The target was the dihydroneopterin aldolase MtpD C-terminal domain-containing protein from a Nitrososphaeria archaeon.

Target sequence: MTELDLARRYFSLKMNDRERAIFETGIALSTILHLLHGMPIPRSRSAVRRLERAMEEVAKTQPFRRRVRVKIYPRARGGVYGYDVARGENVYASVEVRYGSSSVIGELRWIRRLGYPLMYIKEIKNHGK

Starting nanobody binder, numbered sequentially along the chain: QVQLQESGGGLVQPGGSLRLSCTASESLSSIFIMGWYRQISGKERELVARIVIQIGWKDYSDSVKGRFTITRDNTKNTVYLQMNSLKRGDTAVYYCNAKLVRGFGVLNIWGQGTQVTVSS

Backbone model:
């Protein structure tokens, strides 16, 4: 079954499959952070693991997402947990997006050297026609 | 689109109980998190209780812990808020909220609200 792209007509005609896949990868990573916004992290390891799976399932409902992986690292260092809010330093995500002839893998992770969470494109693959 | 219908509000004496219901127009399995917020007159809407639908994990504001319980019934696409030991400070309009992924975004859907009044 051909995957329906209801939004195609709103995108520039100059945008190719690779550019669209990269764009959608950024949205997919951002969706994961947005789902966690304002949510306290469960203290139980099994509850955290179930939350990871639930986020993966919900995020995969967006178009063109092939794989979604989420890891949440509960952290009690300093009073940060007292904000009852998921933080970028507590989340890892990996997503694979396929759009037409291009596949893109993106990651969200805390980069210790930079001191902030980074969303970036890890890999781009073009599938020949 | 997803619609939320609240019911169960009303007038109750201090110490009394009420149960609020929120029914979604589609299966709860398509919803990430559902919950209840309240708006006390003259104040901003605040969290009361929420549940991560797929895993049953629950989160309560400190002001209601031990008195309120959130539950779900997937067969009726409904989330409940059991409110016990009600106080005058619990008087508010209570709103159901659902957070879900749809299309290319994350959506927050709100019910119309139901009034709870605690008065002697």
């Amino acid at each position: 079954m051909t995957e329906l792209d209801l939004a195609r007509r709103y995108f520039s005609l100059k945008m190719n499959d690779r550019e669209r896949a990269i764009f959608e990868t950024g949205i997919a990573l951002s969706t994961i952070l947005h789902l966690l916004h304002g949510m306290p992290i469960p203290r139980s390891r099994s509850a955290v693991r179930r939350l990871e799976r639930a986020m993966e399932e919900v995020a995969k409902t967006q178009p063109f997402r092939r794989r979604v992986r989420v890891k949440i690292y509960p952290r009690a260092r300093g009073g940060v947990y007292g904000y009852d809010v998921a933080r970028g330093e507590n989340v890892y995500a990996s997503v694979e997006v396929r759009y037409g002839s291009s596949s893109v893998i993106g990651e969200l992770r805390w980069i210790r050297r930079l001191g902030y969470p980074l969303m970036y494109i890890k890999e781009i693959k073009n599938h020949g026609k | 689109q997803v619609q939320l219908q609240e019911s169960g509000g009303g007038l109750v004496q201090p110490g009394g109980s009420l149960r609020l219901s929120c029914t979604a127009s589609e299966s709860l399995s398509s919803i990430f998190i559902m919950g209840w917020y309240r708006q006390i007159s003259g104040k901003e809407r605040e969290l009361v209780a929420r549940i991560v639908i797929q895993i049953g994990w629950k989160d309560y504001s400190d002001s209601v812990k031990g008195r309120f319980t959130i539950t779900r019934d997937n067969t009726k696409n409904t989330v409940y808020l059991q409110m016990n030991s009600l106080k005058r400070g619990d008087t508010a309009v209570y709103y159901c909220n659902a957070k879900l992924v749809r299309g290319f975004g994350v959506l927050n859907i709100w019910g119309q609200g139901t009034q709870v009044t605690v008065s002697s």

All structures and binding effects described here were predicted by computation, not measured in a laboratory.

The first design introduced W57M into the binder's CDR2 and left predicted affinity essentially unchanged. Trp57 had rested against Pro40 and Pro42 in a target loop, whereas methionine reached only Pro42. The large ring's contact with Pro40 thus seemed dispensable. The starting sequence remained the template, the best design so far and the basis for further mutations.

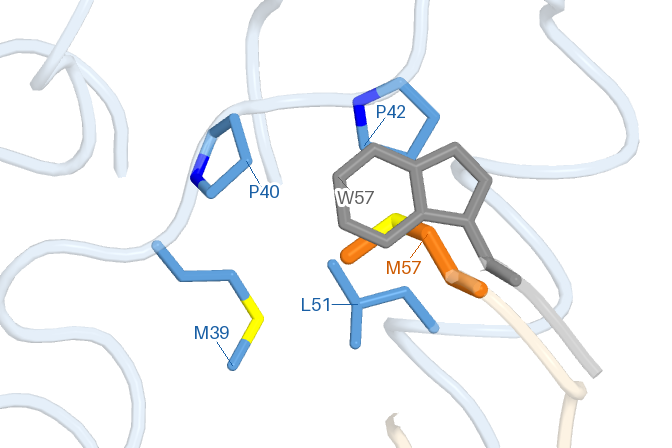
W57M is shown near target Met39, Pro40, Pro42 and Leu51, with the old side chain in gray, the new one in orange and target residues in blue. Only one of the repeated predictions is pictured each time, with dashes for its possible hydrogen bonds; a bond that most other predictions lack is treated as absent in the text.

D59I, also in CDR2, gave a comparable predicted binder and was not retained. Aspartate and isoleucine both lay against the target's Pro40, so exchanging a charge for a hydrocarbon brought no new partner.

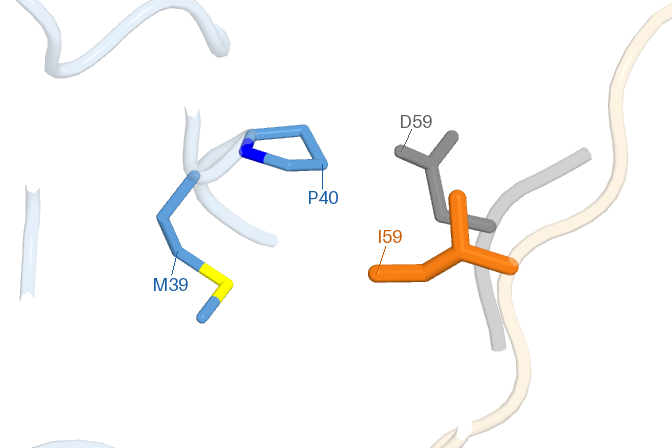
D59I is shown beside target Met39 and Pro40.

In CDR3, K99F was expected to reduce affinity. Lys99 had leaned on the target's Leu35, near the end of a helix, and donated a hydrogen bond to its backbone. Phenylalanine cannot make that bond, and its rigid ring may have been hard to accommodate, but the mutant could not be placed reliably enough to establish a cause.

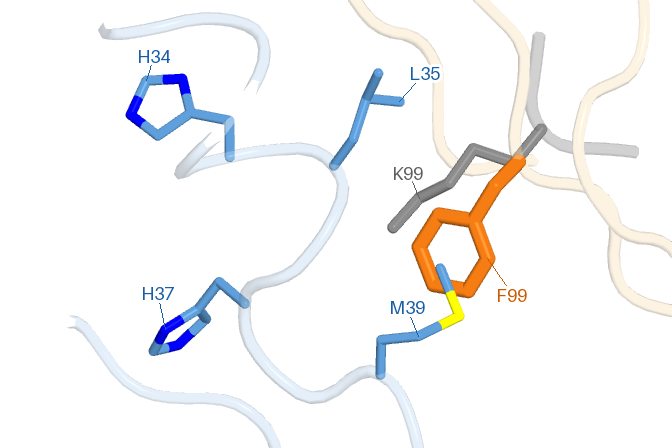
K99F is shown with target His34, Leu35, His37 and Met39.

K99G made no appreciable difference to predicted affinity, and the template stood. Glycine gave up the hydrogen bond and only grazed the target's Leu35. Elsewhere, binder Phe32 gained contact with target Leu36, and the backbone of binder Gly105 bonded to target Gln62. Since the lysine could be removed, phenylalanine's difficulty probably lay in its bulk or shape.

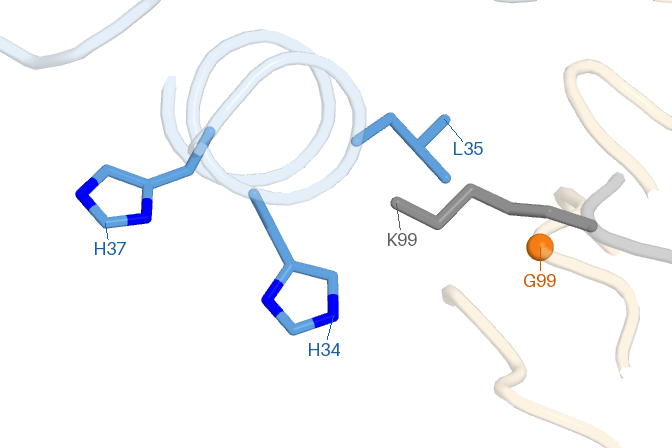
K99G is shown with target His34, Leu35 and His37.

The CDR3 mutation V106M produced a better predicted binder and became the template. Like valine, methionine covered Thr31, His34 and Leu35 on a target helix, and its longer, flexible chain may have fitted that surface more closely. The contacts from binder Phe32 to Leu36 and from binder Gly105 to Gln62 appeared again, though they had accompanied K99G without a net benefit.

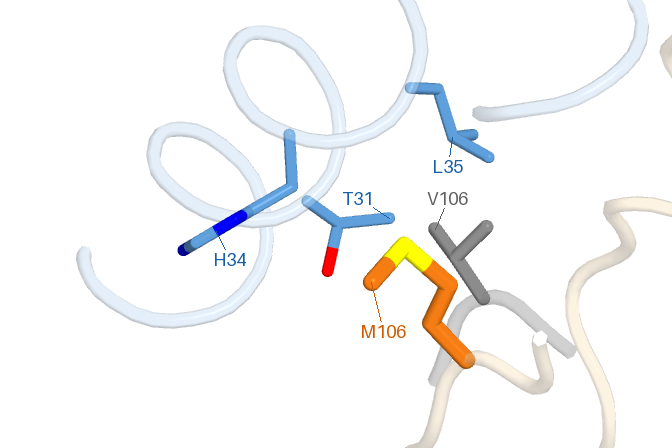
V106M is shown against target Thr31, His34 and Leu35.

With K99R, predicted affinity stayed level, so lysine was kept. In this template Lys99 only packed against the target's Leu35, while arginine hydrogen-bonded to the backbones of Leu35 and His37. A guanidinium group suits exposed backbone carbonyls, but the cost of shedding its water may have offset the new bonds.

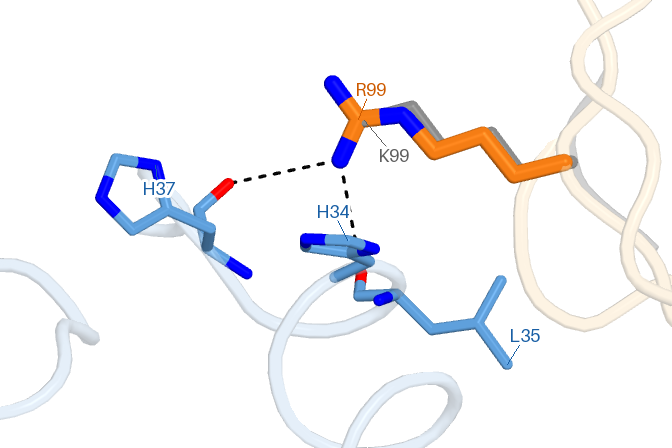
K99R is shown with target His34, Leu35 and His37.

The next design combined R50Y in CDR2 with G105A in CDR3 and was expected to bind about as well as the template, which it did not replace. Binder Arg50 had bonded to the backbone of target Gly38; tyrosine instead lay against Met39 and Pro40 and bonded to the Pro40 backbone. The binder's framework residue Leu47 also reached Pro40. Meanwhile, Ala105 lacked glycine's backbone bond to target Gln62, and binder Phe32 lost Leu36. Gains and losses may have cancelled, but the two mutations were not tested separately.

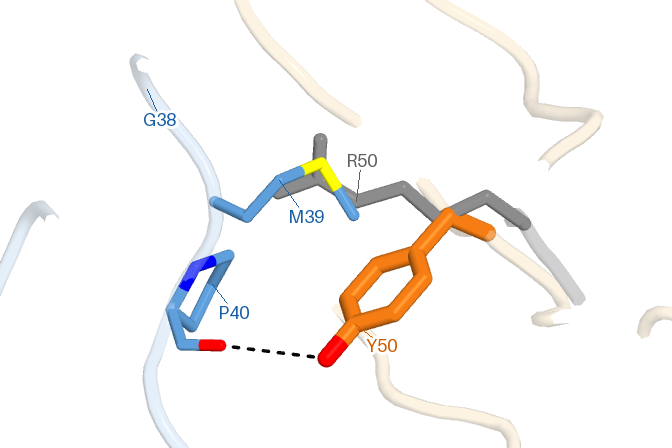
R50Y is shown beside target Gly38, Met39 and Pro40.

A poorer predicted binder resulted from F32M in CDR1. The phenylalanine ring had bridged two target helices, touching Leu35 and Leu36 on one and Leu51, Ala54, Met55 and Val58 on the other. Methionine kept the last three but lost all the leucines. Hydrophobicity alone appeared insufficient here, where a broad ring could span the whole patch.

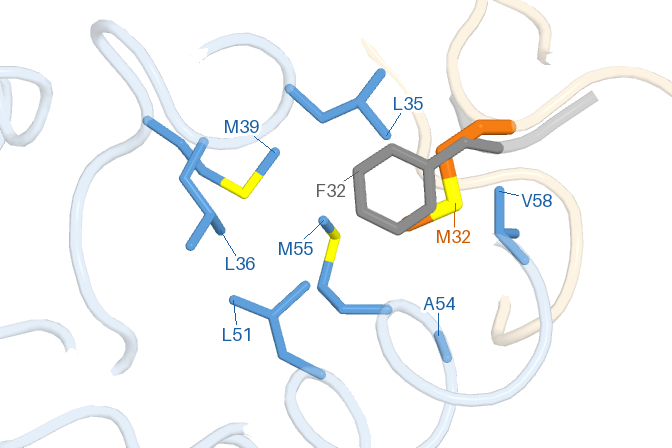
F32M is shown among target Leu35, Leu36, Met39, Leu51, Ala54, Met55 and Val58.

Q54W, in CDR2, was also expected to reduce affinity. Binder Gln54 had only skimmed the target's Ala54, Glu57 and Val58, and tryptophan packed against all three. The added contact did not explain the result, although covering a charged glutamate with a largely nonpolar ring may have carried a cost.

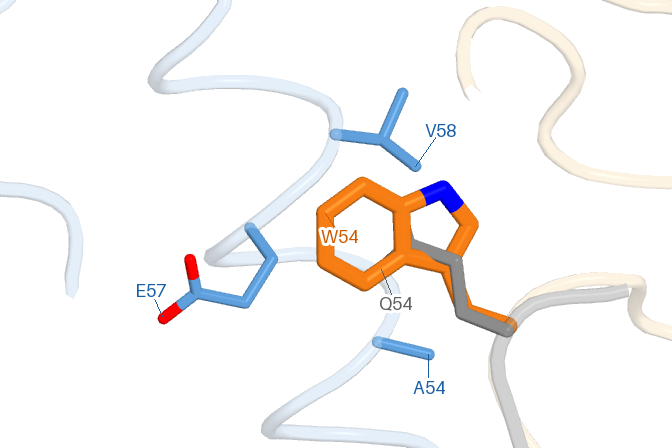
Q54W is shown against target Ala54, Glu57 and Val58.

Introducing G103E into CDR3 lowered predicted affinity. The backbone of Gly103 had bonded to the target's Gln62, whereas glutamate lay against Pro63. Binder Arg102 picked up a backbone bond to Gln62, but Gly105 lost its own, and binder Phe104 came away from target Pro63 and Phe64. The new side chain seemed to have unsettled the neighboring stretch of CDR3.

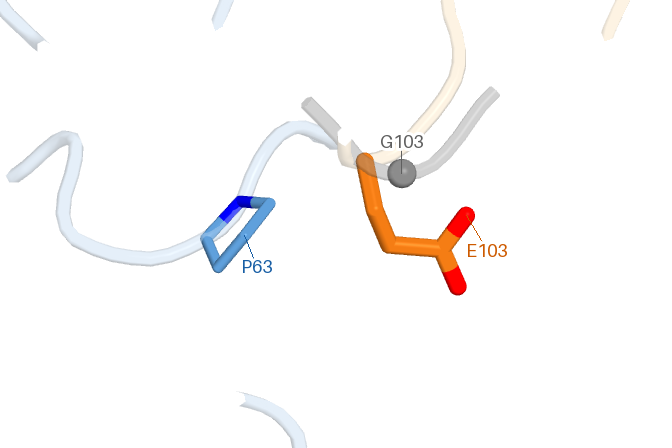
G103E is shown next to target Pro63.

Together, R50W and V101M gave a much poorer predicted binder. Trp50 replaced the arginine's bond to the target backbone with packing on Gly38, Met39 and Pro40. In CDR3, Val101 had touched target Val58 and Gln62, and methionine extended further to Thr31, Ile32, Leu35, Met55 and Ala59. Crowding was a possible cause, but the richer contacts offered no clear explanation, and neither mutation could be blamed individually.

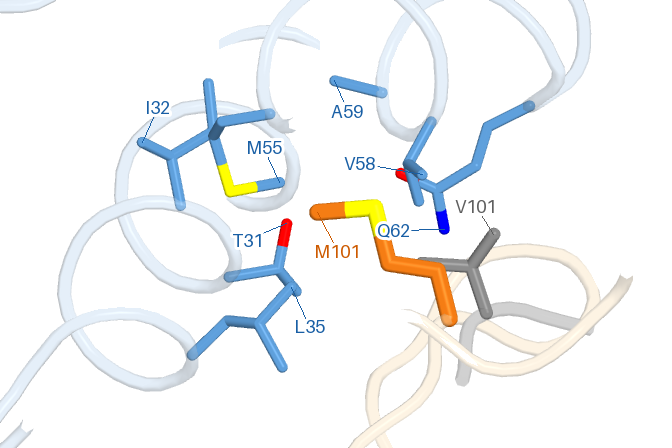
V101M is shown among target Thr31, Ile32, Leu35, Met55, Val58, Ala59 and Gln62.

G103K was expected to reduce affinity as well. Like glutamate, lysine traded the backbone bond to target Gln62 for contact with Pro63, and binder Arg102 bonded to Gln62 instead. Binder Phe104 lost target Glu24 and Phe64, while Phe32 lost Leu36. Similar results from opposite charges suggested that the loop depended on glycine's small size or backbone freedom.

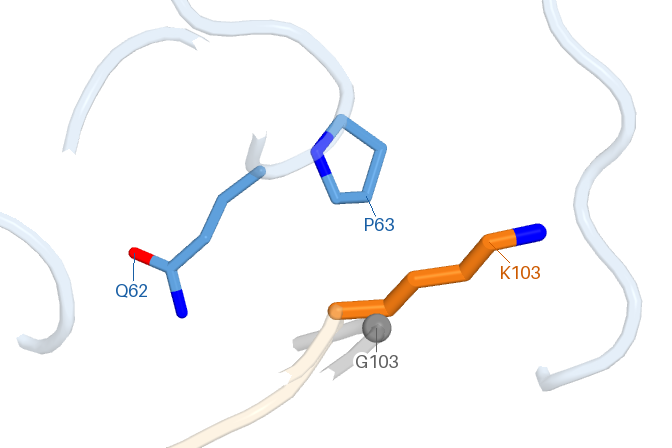
G103K is shown next to target Gln62 and Pro63.

Pairing I55R in CDR2 with K99R yielded a poorer predicted binder. Ile55 had packed against the target's Arg50 and Leu51, but arginine left them to form a salt bridge with target Glu57. Arg99 again bonded to the backbones of Leu35 and His37. Around target Pro40, binder Tyr37 and Leu47 gained contact, Asp59 lost it, and the binder's Arg50 moved its bond there from Gly38. Binder Val52 also lost Leu51. Because K99R alone had been neutral, I55R was the likelier cause, with the salt bridge apparently failing to repay the lost hydrophobic packing.

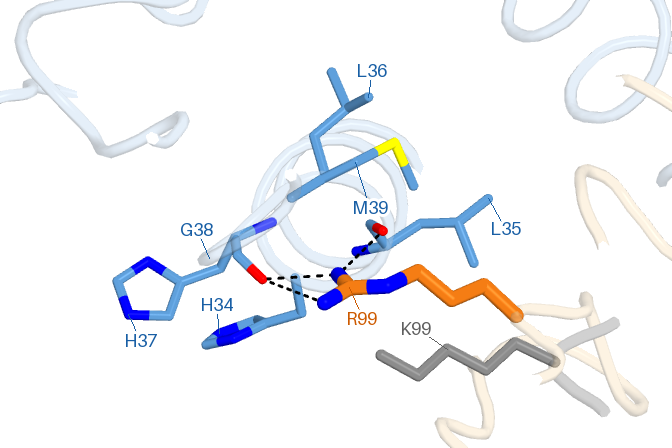
K99R is shown along the target segment from His34 to Met39.

D59V had little effect on predicted affinity and was set aside. Valine touched the target's Pro40 just as aspartate and isoleucine had. Binder Gln54 and Trp57 gained contact with target Ala54 and Ile41, respectively, while binder Arg50 lost its bond to Gly38. Position 59 again appeared tolerant.

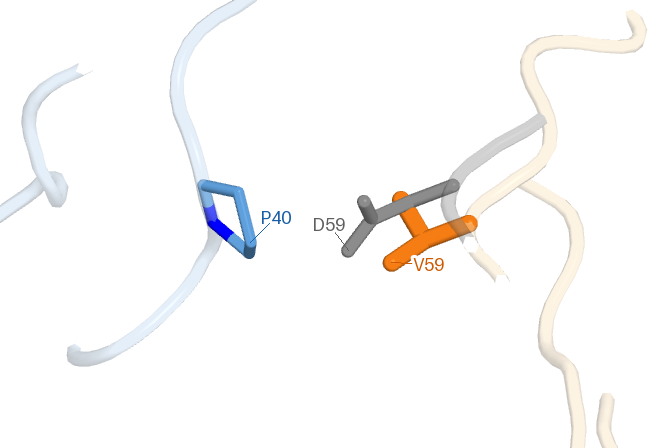
D59V is shown beside target Pro40.

W57Y was expected to enhance affinity and joined V106M in the template. Tyrosine preserved the tryptophan's packing on target Pro40 and Pro42 and added a hydrogen bond to the Pro40 backbone. Aromatic rings stack well on proline, and this smaller ring with its hydroxyl may have matched the loop better than either tryptophan or methionine.

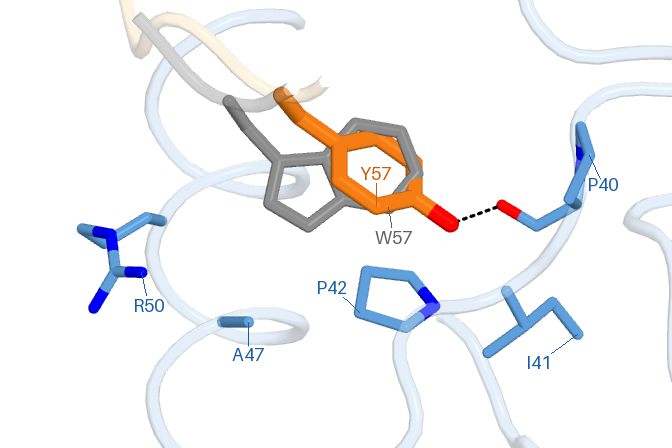
W57Y is shown with target Pro40, Ile41, Pro42, Ala47 and Arg50.

The combination of R50G and F104H made a better predicted binder, and both mutations were adopted. Gly50 gave up the bond to target Gly38 and had no persistent partner. In CDR3, histidine kept the phenylalanine's contacts with target Ala7, Glu24, Pro63 and Phe64, though not Asp5, and added a hydrogen bond to Glu24 and another, through its backbone, to Arg65. Binder Lys99 bonded to the backbone of target His37, while Tyr57 lost both its bond and its packing at Pro40. A polar ring plausibly suited the partly charged site around position 104, but its contribution could not be separated from that of removing the arginine.

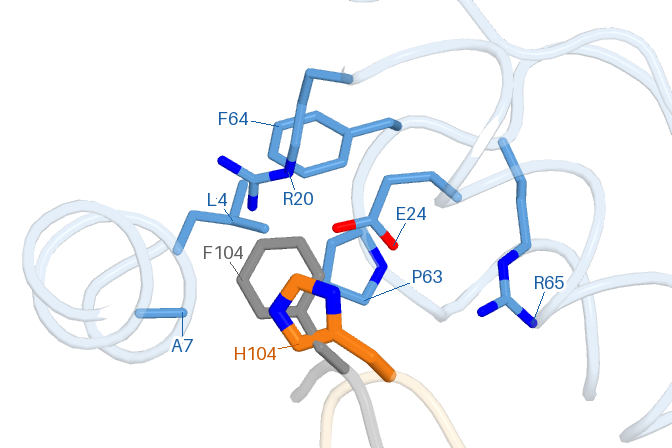
F104H is shown among target Leu4, Ala7, Arg20, Glu24, Pro63, Phe64 and Arg65.

This design, carrying R50G, W57Y, F104H and V106M, was the best overall. It was a far better predicted binder than the starting nanobody, although its interface was modelled with only moderate confidence.

Final sequence: QVQLQESGGGLVQPGGSLRLSCTASESLSSIFIMGWYRQISGKERELVAGIVIQIGYKDYSDSVKGRFTITRDNTKNTVYLQMNSLKRGDTAVYYCNAKLVRGHGMLNIWGQGTQVTVSS

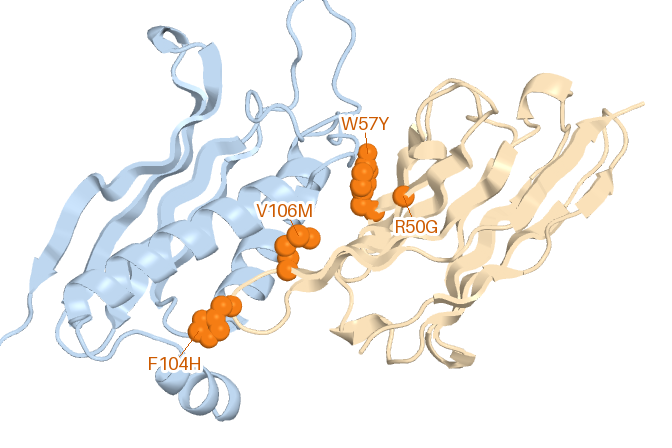
The final complex is shown with the target in pale blue, the binder in pale orange and side chains that differ from the start as orange spheres.

Taken together, the predictions favored a binder that covered the target's hydrophobic helical surface with well-fitted side chains. A broad aromatic ring at binder position 32 spanned target Leu35, Leu51, Ala54, Met55 and Val58. Around it, Val52 and Ile55 covered target Leu51, Val101 met Val58 and Gln62, and methionine was preferred to valine at 106, against His34 and Leu35.

Toward the edges, the predictions favored rings capable of hydrogen bonding. Tyrosine at binder position 57 finished against target Met39, Pro42 and Ala47, and histidine at 104, introduced together with glycine at 50, engaged Glu24. Glycines at 103 and 105 flanked that histidine and bonded to target Gln62 through their backbones. Binder position 59 accepted acidic or aliphatic residues, and 99 accepted lysine, arginine or glycine.

The changes to avoid, by the same predictions, were methionine at binder position 32, tryptophan at 54, phenylalanine at 99, long charged side chains at 103, the pairing of Trp50 with Met101 and probably arginine at 55. Additional contacts alone were an unreliable guide to predicted affinity, and each retained mutation except R50G preserved most of the existing packing while changing the shape or polarity of the side chain that made it.